A minibinder for the EboA domain-containing protein of Nonomuraea angiospora

The target is the EboA domain-containing protein from Nonomuraea angiospora, and the binder is a small helical protein of 67 residues.

Target sequence: MKEPAREWLAQAVRQVEADPYAIHRLFAQAERRGGPGARRALLKALGGDHAVIRKLYERGDTGERLAILSALPELDLGPAAVDLVEDALRANDARLVAAALGPYGSAWLDD

Starting binder sequence: MSEYERELEKVQRALLEALRRARKSGKYEKAAEKLLEAVVEVDRSGESIEALERLKKTIDEVEAELA

The two are predicted to dock like this:
């Protein structure tokens, strides 16, 4: 059933656009309620609020962390999320390491 | 901590340094493409020291190409 998920996601995106802090209650349920890609859509609606993104990552499970790392190039963060990439490169889970190899690091990973 | 975890930590430190050097040299994308293949093998291999050794070899090859 796709229409309820699309409707849920559209409402959730509007909530995050109106109030960035709404993402904290919406993000964990996003894949279940809004389907594949819902986490990415919420992150894009949030945009470049690196403090909120850092908190989402810190509290997130592996799937949430993967969604955040994969979305980094589309977020307007500049170098602010380099520490997340470095943390992911040190993770015991190679999926997180692989996600950290994406193009955000090419743009911003510095010595 | 296990032998695997100790080796993984060493290899991950080398990985980060290689990516920093590759970026500085303008070669990040090529390096990341090679390294990704080896990282995926580590993930598929279920805590295999041999897969870590292959990743380390790939890191060394990347660094050699940067010189």
């Amino acid at each position: 059933m796709k229409e309820p998920a699309r409707e849920w996601l559209a409402q959730a995106v509007r909530q995050v656009e109106a109030d960035p802090y709404a993402i904290h209650r919406l993000f964990a349920q996003a894949e279940r309620r809004g389907g594949p890609g819902a986490r990415r859509a919420l992150l894009k609606a949030l945009g470049g609020d690196h403090a909120v993104i850092r908190k989402l990552y810190e509290r997130g499970d592996t799937g949430e962390r993967l969604a955040i790392l994969s979305a980094l190039p589309e977020l307007d963060l500049g170098p602010a999320a380099v520490d997340l990439v470095e943390d992911a490169l040190r993770a015991n889970d190679a999926r997180l390491v692989a996600a950290a190899l994406g193009p955000y690091g090419s743009a911003w990973l510095d010595d | 901590m296990s032998e695997y975890e100790r080796e993984l930590e060493k290899v991950q430190r080398a990985l980060l340094e290689a990516l920093r050097r590759a970026r500085k040299s303008g070669k990040y994308e090529k390096a990341a493409e090679k390294l990704l293949e080896a990282v995926v093998e580590v993930d598929r291999s279920g805590e295999s020291i041999e897969a870590l050794e292959r990743l380390k070899k790939t890191i060394d090859e990347v660094e050699a190409e940067l010189a």

The structures and binding effects described here, plausible as they may be, are all computed and none has been measured.

Problem: The first design puts glutamine in place of Leu35. This residue sits in the binder's second helix, at the margin of the interface, where it only grazes the target's Leu101. The swap trades a greasy side chain for a polar one of similar length. What does glutamine in place of Leu35 do to the strength of the complex?

Solution: It weakens it, according to the prediction, and the loss is a plain one. The model no longer settles on a trustworthy placement for the binder, so there are no new contacts to read. The old contact was too slight to explain the result. Leu35 may matter more for packing within the binder itself, but that is a guess. The starting design remains the baseline.

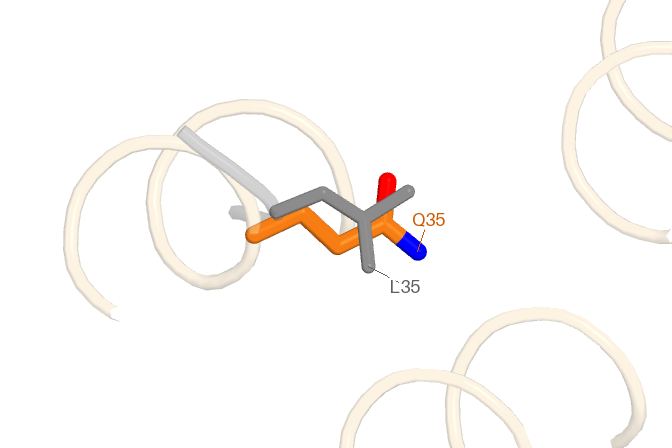
Close-up of glutamine (orange) in place of Leu35 (gray), laid onto the earlier design's pose, with no target residue (blue) close enough to be drawn. The close-ups each come from a single predicted structure, whose polar contacts are dashed; only those that persist from model to model count as bonds in the text.

Problem: The next design places leucine at position 32 instead of alanine. Ala32 is also in the second helix, and its small methyl group just reaches the target's Leu101. Leucine is greasy too, but considerably larger. Does leucine in place of Ala32 strengthen how the binder holds onto the target?

Solution: No, predicted binding gets much weaker. The binder loses any reliable modelled position on the target, and the baseline is unchanged. Since both side chains are greasy, size is the likelier trouble: the space facing Leu101 probably has no room for the extra bulk.

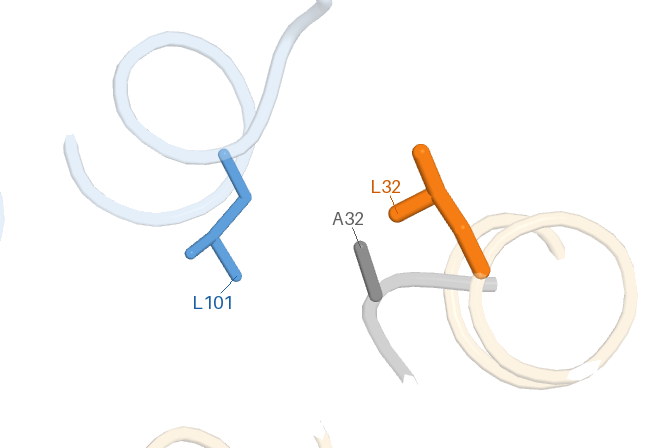
Close-up of leucine in place of Ala32, with the target's Leu101.

Problem: This design has lysine in place of Arg20, in the first helix. In the baseline, Arg20 forms a salt bridge with the target's Glu86 and rests against its Leu109. Lysine carries the same positive charge on a slimmer, differently shaped end. Statement: lysine in place of Arg20 would impair recognition of the target. True?

Solution: Not true; recognition is predicted to improve, by a clear margin. Lys20 keeps both the salt bridge with Glu86 and the packing against Leu109. Keeping the charge probably explains why nothing is lost, but the listed contacts are the same before and after, so they don't show where the gain comes from. Lys20 is carried forward into the new baseline.

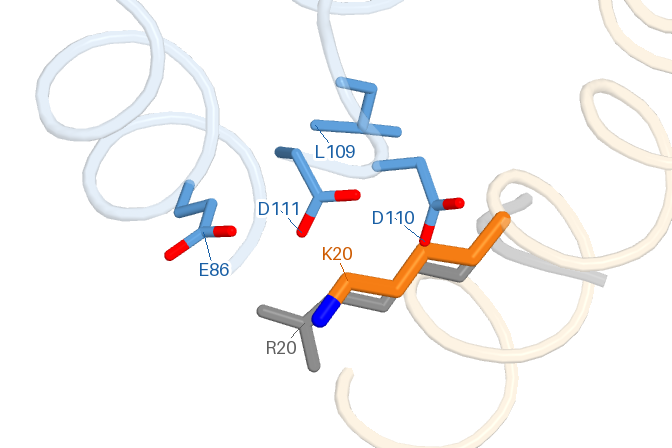
Close-up of lysine in place of Arg20, with the target's Glu86, Leu109, Asp110 and Asp111.

Problem: Lysine now replaces Leu19, one position earlier in the same helix. Leu19 packs against three greasy residues of the target: Leu89, Leu101 and Leu109. The swap puts a long, charged side chain among them. Is it true that lysine in place of Leu19 would leave binding to the target unaffected?

Solution: No, binding is predicted to drop, and steeply. The model finds no dependable placement for this version, and Leu19 stays in the baseline. The probable reason is that a charge is costly to bury among leucines that offer it no partner.

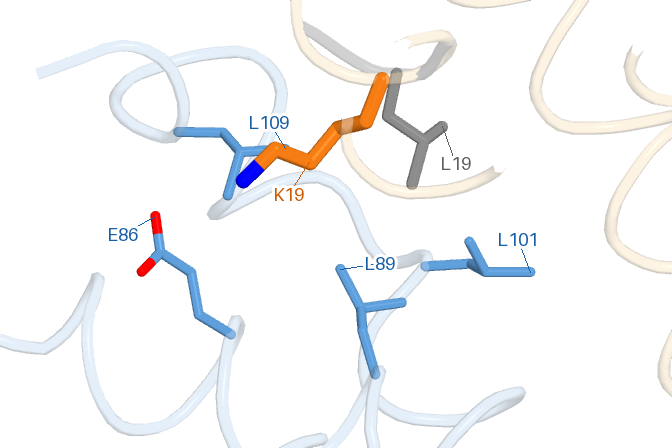
Close-up of lysine in place of Leu19, laid onto the earlier design's pose, with the target's Glu86, Leu89, Leu101 and Leu109.

Problem: At position 15 of the first helix, this design has phenylalanine in place of Leu15. The leucine packs against the target's Leu89. Phenylalanine is also greasy, but it is larger and carries a flat aromatic ring. What does phenylalanine in place of Leu15 do to the strength of the complex?

Solution: It strengthens it, in the model's estimate, by a clear step. Phe15 still packs against Leu89 and now also reaches the target's Val97. Contacts shift elsewhere: Gln12 hydrogen-bonds to the backbone of Arg90 rather than to those of Leu89 and Ala91, Tyr28 gives up its hydrogen bond to the backbone of Gly102, and both Tyr28 and Ala32 now pack against Leu101. The larger greasy surface is a likely source of the gain. Phe15 joins Lys20 in the baseline.

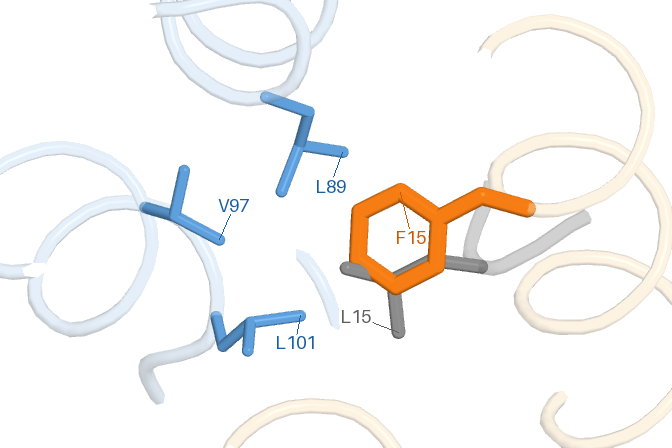
Close-up of phenylalanine in place of Leu15, with the target's Leu89, Val97 and Leu101.

Problem: Tyr28 lies in the second helix. In the current baseline its side chain hydrogen-bonds to the backbone of the target's Leu101 and packs against Leu101, Gly105 and Ser106. This design offers a bigger aromatic side chain there. Does tryptophan in place of Tyr28 strengthen how the binder holds onto the target?

Solution: No, binding is predicted to become much weaker, and the baseline keeps its tyrosine. Trp28 still packs against Leu101, Gly105 and Ser106 and adds Leu109, but the hydrogen bond to the backbone of Leu101 is gone. More packing evidently doesn't make up for whatever is lost, and that missing bond is a reasonable suspect.

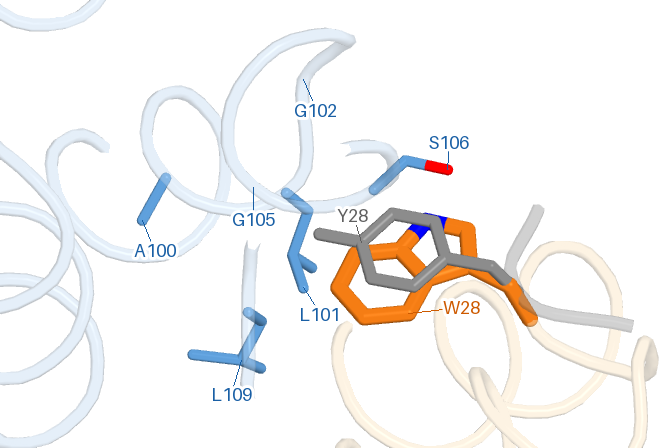
Close-up of tryptophan in place of Tyr28, with the target's Ala100, Leu101, Gly102, Gly105, Ser106 and Leu109.

Problem: Arg23, in the first helix, is a busy residue. Its side chain hydrogen-bonds to the backbone of the target's Ser106, Ala107 and Leu109, and it packs against Trp108 and Leu109. This design cuts it back to a methyl group. Statement: alanine in place of Arg23 would impair recognition of the target. True?

Solution: True, recognition is predicted to be badly impaired. No believable position for the binder emerges, and Arg23 stays. Alanine's side chain can't form hydrogen bonds and is too short to cover the same surface, which probably accounts for much of the loss.

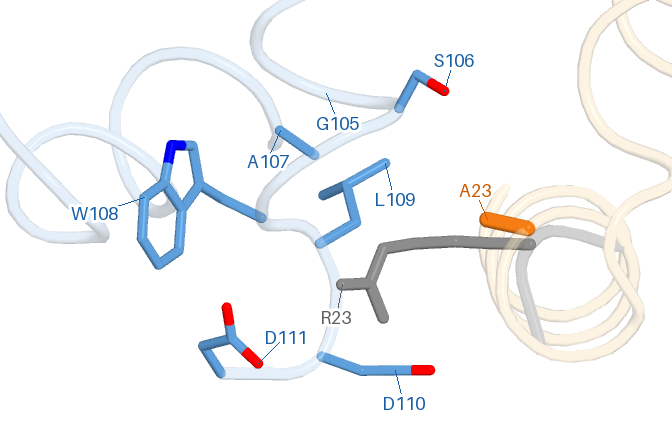
Close-up of alanine in place of Arg23, laid onto the earlier design's pose, with the target's Gly105, Ser106, Ala107, Trp108, Leu109, Asp110 and Asp111.

Problem: Leu16 is in the first helix, where it packs against the target's Glu86, presumably against the carbon part of that side chain. The swap keeps the position greasy but makes it much smaller. Is it true that alanine in place of Leu16 would leave binding to the target unaffected?

Solution: No, binding is predicted to fall sharply. The modelled complex loses its definition, and the baseline stands. Alanine probably leaves a gap where leucine filled space, although a single listed contact seems a thin explanation for so large a drop.

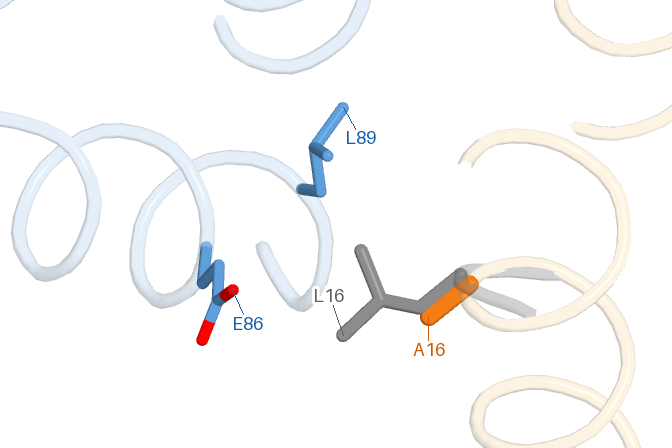
Close-up of alanine in place of Leu16, laid onto the earlier design's pose, with the target's Glu86 and Leu89.

Problem: Position 28 comes up again, this time with a long, positively charged side chain. The baseline's Tyr28 still hydrogen-bonds to the backbone of the target's Leu101 and packs against Leu101, Gly105 and Ser106. What does arginine in place of Tyr28 do to the strength of the complex?

Solution: It weakens it greatly, by the prediction. The model can't place this binder with any assurance, and Tyr28 is retained. Arginine can form hydrogen bonds but has no aromatic ring, whereas tryptophan kept a ring and lost the bond. Taken together, the two results suggest that this spot needs both features of tyrosine.

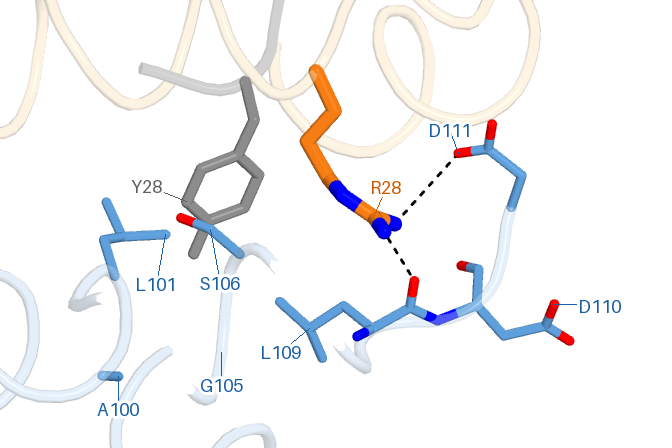
Close-up of arginine in place of Tyr28, with the target's Ala100, Leu101, Gly105, Ser106, Leu109, Asp110 and Asp111.

Problem: Leu36, in the second helix, packs against the target's Ala98 and Leu101. Valine is just as greasy but shorter, and it branches closer to the backbone. Does valine in place of Leu36 strengthen how the binder holds onto the target?

Solution: No, predicted binding gets far weaker. The binder's position becomes uncertain, and Leu36 stays in the baseline. Greasiness hardly changes in this swap, so the shorter reach toward Ala98 and Leu101 is the likely fault.

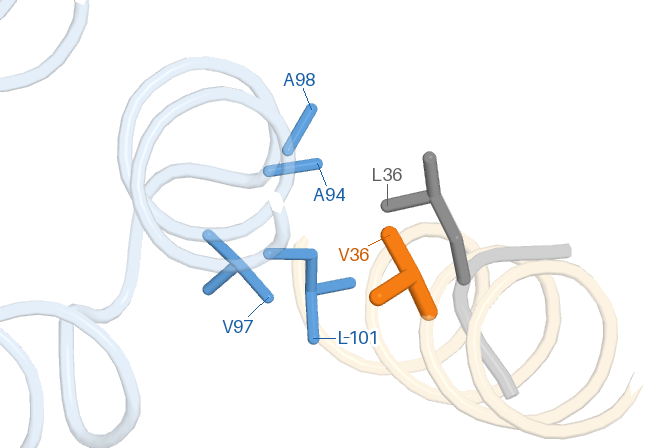
Close-up of valine in place of Leu36, laid onto the earlier design's pose, with the target's Ala94, Val97, Ala98 and Leu101.

Problem: Back at position 19, the baseline's leucine packs against the target's Leu89, Leu101 and Leu109. This design tests a negative charge there. Statement: glutamate in place of Leu19 would impair recognition of the target. True?

Solution: True, the prediction is a severe impairment. Once more the model gives no firm placement, and the baseline is unchanged. Lysine failed here in the predictions as well, so the sign of the charge seems to matter less than having one at all among greasy neighbours.

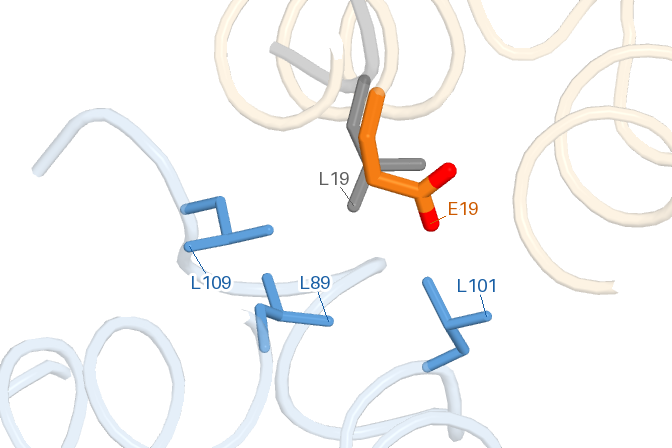
Close-up of glutamate in place of Leu19, laid onto the earlier design's pose, with the target's Leu89, Leu101 and Leu109.

Problem: Gln12, in the first helix, packs against the target's Arg90 and hydrogen-bonds through its side chain to that residue's backbone. The swap brings in a longer side chain with a positive charge. Is it true that arginine in place of Gln12 would leave binding to the target unaffected?

Solution: No, binding is predicted to drop, plainly though not drastically. Arg12 keeps both contacts with Arg90 and gains a hydrogen bond to the target's Asn92, while the binder's Asp43 loses its hydrogen bond to the backbone of Ala94. One likely cost is the crowding of two positive charges, Arg12 against Arg90. Gln12 stays.

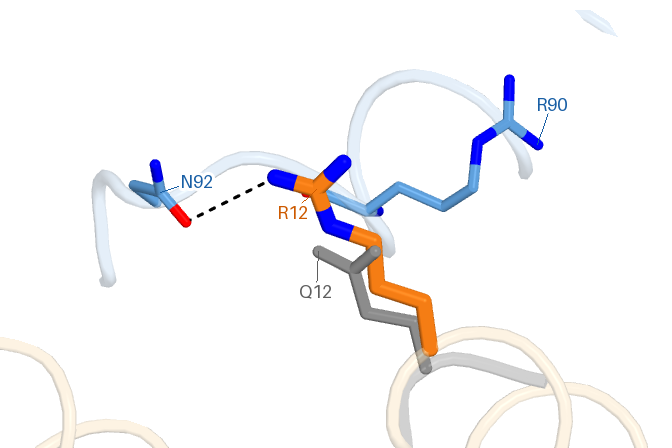
Close-up of arginine in place of Gln12, with the target's Arg90 and Asn92.

Problem: Lys20, carried in the baseline since it replaced arginine, forms a salt bridge with the target's Glu86 and now packs against Asp110. Methionine has a similar length but no charge. What does methionine in place of Lys20 do to the strength of the complex?

Solution: It weakens it, and the predicted loss is large. The pose falls apart in the model, and Lys20 is kept. Arginine and lysine both made the salt bridge with Glu86, while methionine can't, so the missing positive charge is the natural explanation.

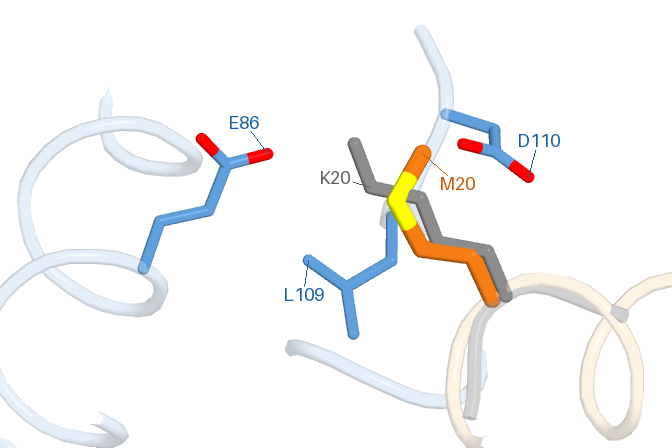
Close-up of methionine in place of Lys20, laid onto the earlier design's pose, with the target's Glu86, Leu109 and Asp110.

Problem: Leu19 is swapped once more, this time for the bulkiest of the charged side chains. The leucine's contacts are as before: the target's Leu89, Leu101 and Leu109. Does arginine in place of Leu19 strengthen how the binder holds onto the target?

Solution: No, binding is predicted to become much weaker. The binder has no well-defined seat on the target, and the baseline holds. The result agrees with those for lysine and glutamate: a charged group probably doesn't belong in this greasy patch.

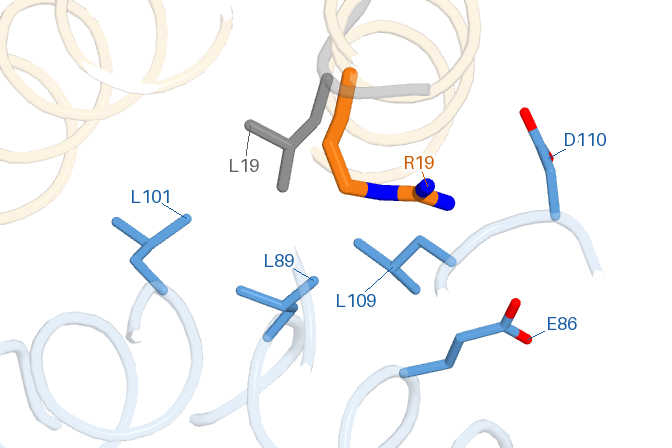
Close-up of arginine in place of Leu19, laid onto the earlier design's pose, with the target's Glu86, Leu89, Leu101, Leu109 and Asp110.

Problem: At position 12 the baseline's glutamine still packs against the target's Arg90 and hydrogen-bonds to its backbone. Methionine is about as long, but greasy. Statement: methionine in place of Gln12 would impair recognition of the target. True?

Solution: True, recognition is predicted to suffer heavily. The model offers no secure arrangement, and Gln12 remains. Methionine can't replace the glutamine's hydrogen bond, which is probably why it fares worse than arginine, which kept that bond.

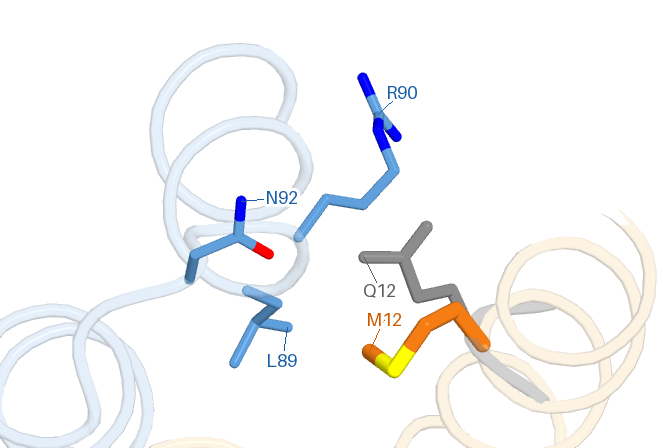
Close-up of methionine in place of Gln12, laid onto the earlier design's pose, with the target's Leu89, Arg90 and Asn92.

Problem: Arg23 is tested again, now with its charge reversed. In the baseline it hydrogen-bonds to the backbone of the target's Ser106, Ala107 and Leu109 and packs against Trp108 and Leu109. Is it true that glutamate in place of Arg23 would leave binding to the target unaffected?

Solution: No, binding is predicted to drop a long way. Nothing reliable can be said of where this binder sits, and Arg23 stays. A negative charge near the target's Asp110 and Asp111 would likely be repelled, and glutamate is also shorter than arginine.

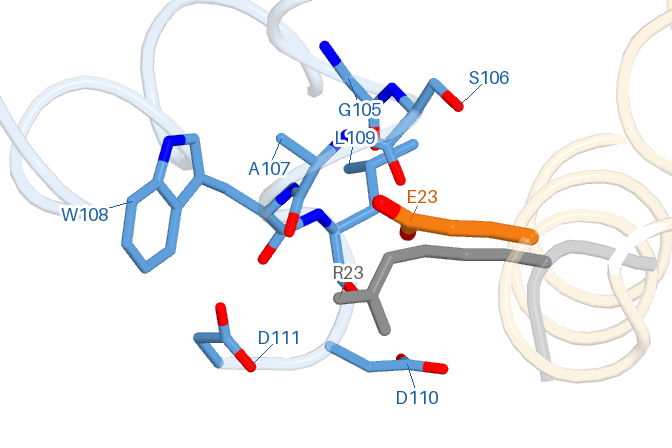
Close-up of glutamate in place of Arg23, laid onto the earlier design's pose, with the target's Gly105, Ser106, Ala107, Trp108, Leu109, Asp110 and Asp111.

Problem: Leu36 packs against the target's Ala98 and Leu101, as before. Methionine is greasy and of similar bulk, but unbranched and more flexible. What does methionine in place of Leu36 do to the strength of the complex?

Solution: It weakens it substantially, as far as the prediction goes. The complex again has no settled form in the model, and the baseline keeps its leucine. With valine and methionine both faring badly, the particular shape of leucine seems to be what fits here.

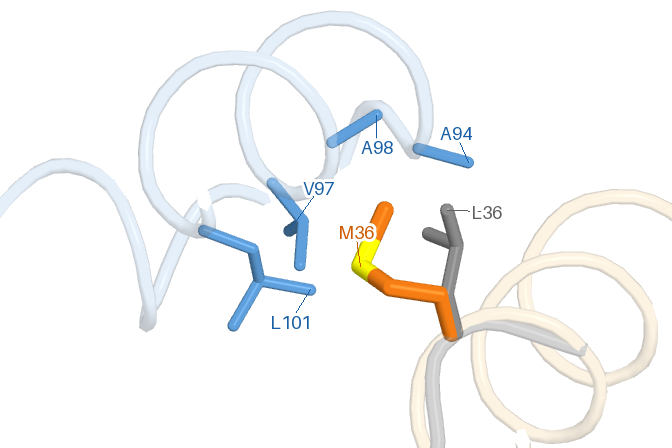
Close-up of methionine in place of Leu36, laid onto the earlier design's pose, with the target's Ala94, Val97, Ala98 and Leu101.

Problem: Leu8 sits near the start of the first helix, at the edge of the interface, and makes only a faint contact with the target's Asn92, a polar loop residue. This design puts a long, charged side chain there. Does lysine in place of Leu8 strengthen how the binder holds onto the target?

Solution: Yes, binding is predicted to strengthen, by a clear margin. Lys8 forms a hydrogen bond with Asn92. A polar partner probably suits this asparagine better than a greasy one did. Lys8 joins Phe15 and Lys20 in the baseline.

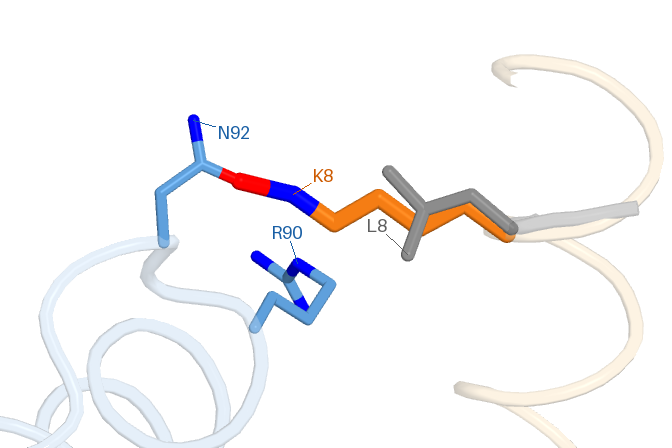
Close-up of lysine in place of Leu8, with the target's Arg90 and Asn92.

Problem: Asp43, in the second helix, hydrogen-bonds to the backbone of the target's Ala94 and packs against that residue, but its negative charge lies close to that of the target's Asp93. Glutamate has the same charge on a longer side chain. Statement: glutamate in place of Asp43 would impair recognition of the target. True?

Solution: Not true; recognition is predicted to hold steady. Glu43 keeps the hydrogen bond and the packing on Ala94 and adds contact with Asp93, while Arg23 loses its packing against Trp108. The awkward closeness to Asp93 remains, which may be why the extra length brings no benefit. The swap isn't carried forward.

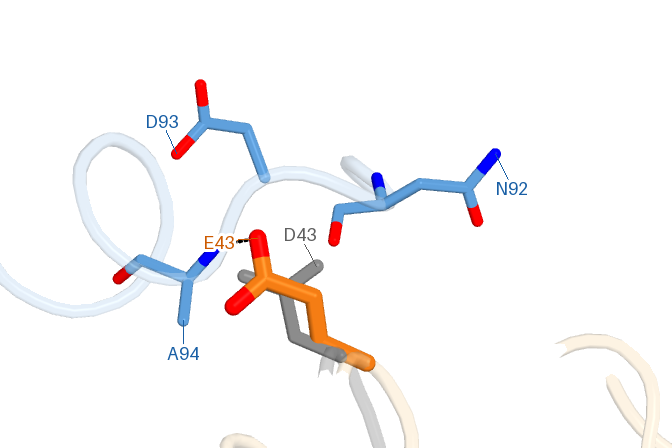
Close-up of glutamate in place of Asp43, with the target's Asn92, Asp93 and Ala94.

The best design overall is therefore the last baseline, which differs from the starting binder by three swaps: lysine in place of Leu8, phenylalanine in place of Leu15 and lysine in place of Arg20. It is predicted to bind far better than the start, with a confidently modelled interface.

Final binder sequence: MSEYEREKEKVQRAFLEALKRARKSGKYEKAAEKLLEAVVEVDRSGESIEALERLKKTIDEVEAELA

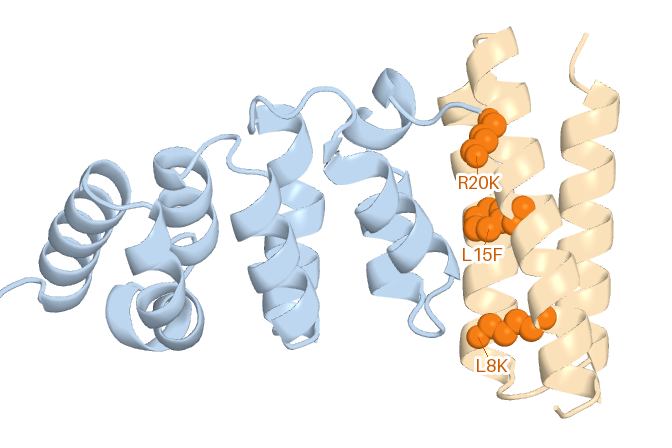
The whole final complex, with the target in pale blue, the binder in pale orange and the side chains that differ from the start as orange spheres.

What, then, does this target want from a binder? The predictions favor a greasy centre. Position 19 should be leucine facing Leu89 and Leu101, since all three charged replacements fared far worse. Position 36 also favors leucine, over both valine and methionine. Phenylalanine does better than leucine at position 15, where it reaches Leu89 and Val97. Position 16 needs more bulk than alanine, while position 32 seems to need something smaller than leucine.

Around that centre, the predictions favor polar side chains matched to their partners. Position 20 wants a positive charge for Glu86, with lysine ahead of arginine for reasons the contacts don't show. Position 23 favors arginine, which serves the backbone of Ser106, Ala107 and Leu109. Position 28 favors tyrosine, for its ring and its hydrogen bond together. Position 12 favors glutamine, and position 8 favors lysine beside Asn92. At position 43, aspartate and glutamate come out alike, and neither escapes the nearby Asp93; no neutral or positive side chain was tried there.

What the predictions advise against is a charge among the target's leucines, the loss of a side chain that bonds to its backbone, and the assumption that more contacts mean tighter binding: tryptophan at position 28 and arginine at position 12 each gained a contact and still ranked lower. Position 35 is a caution of another kind, because a residue that hardly meets the target can still matter.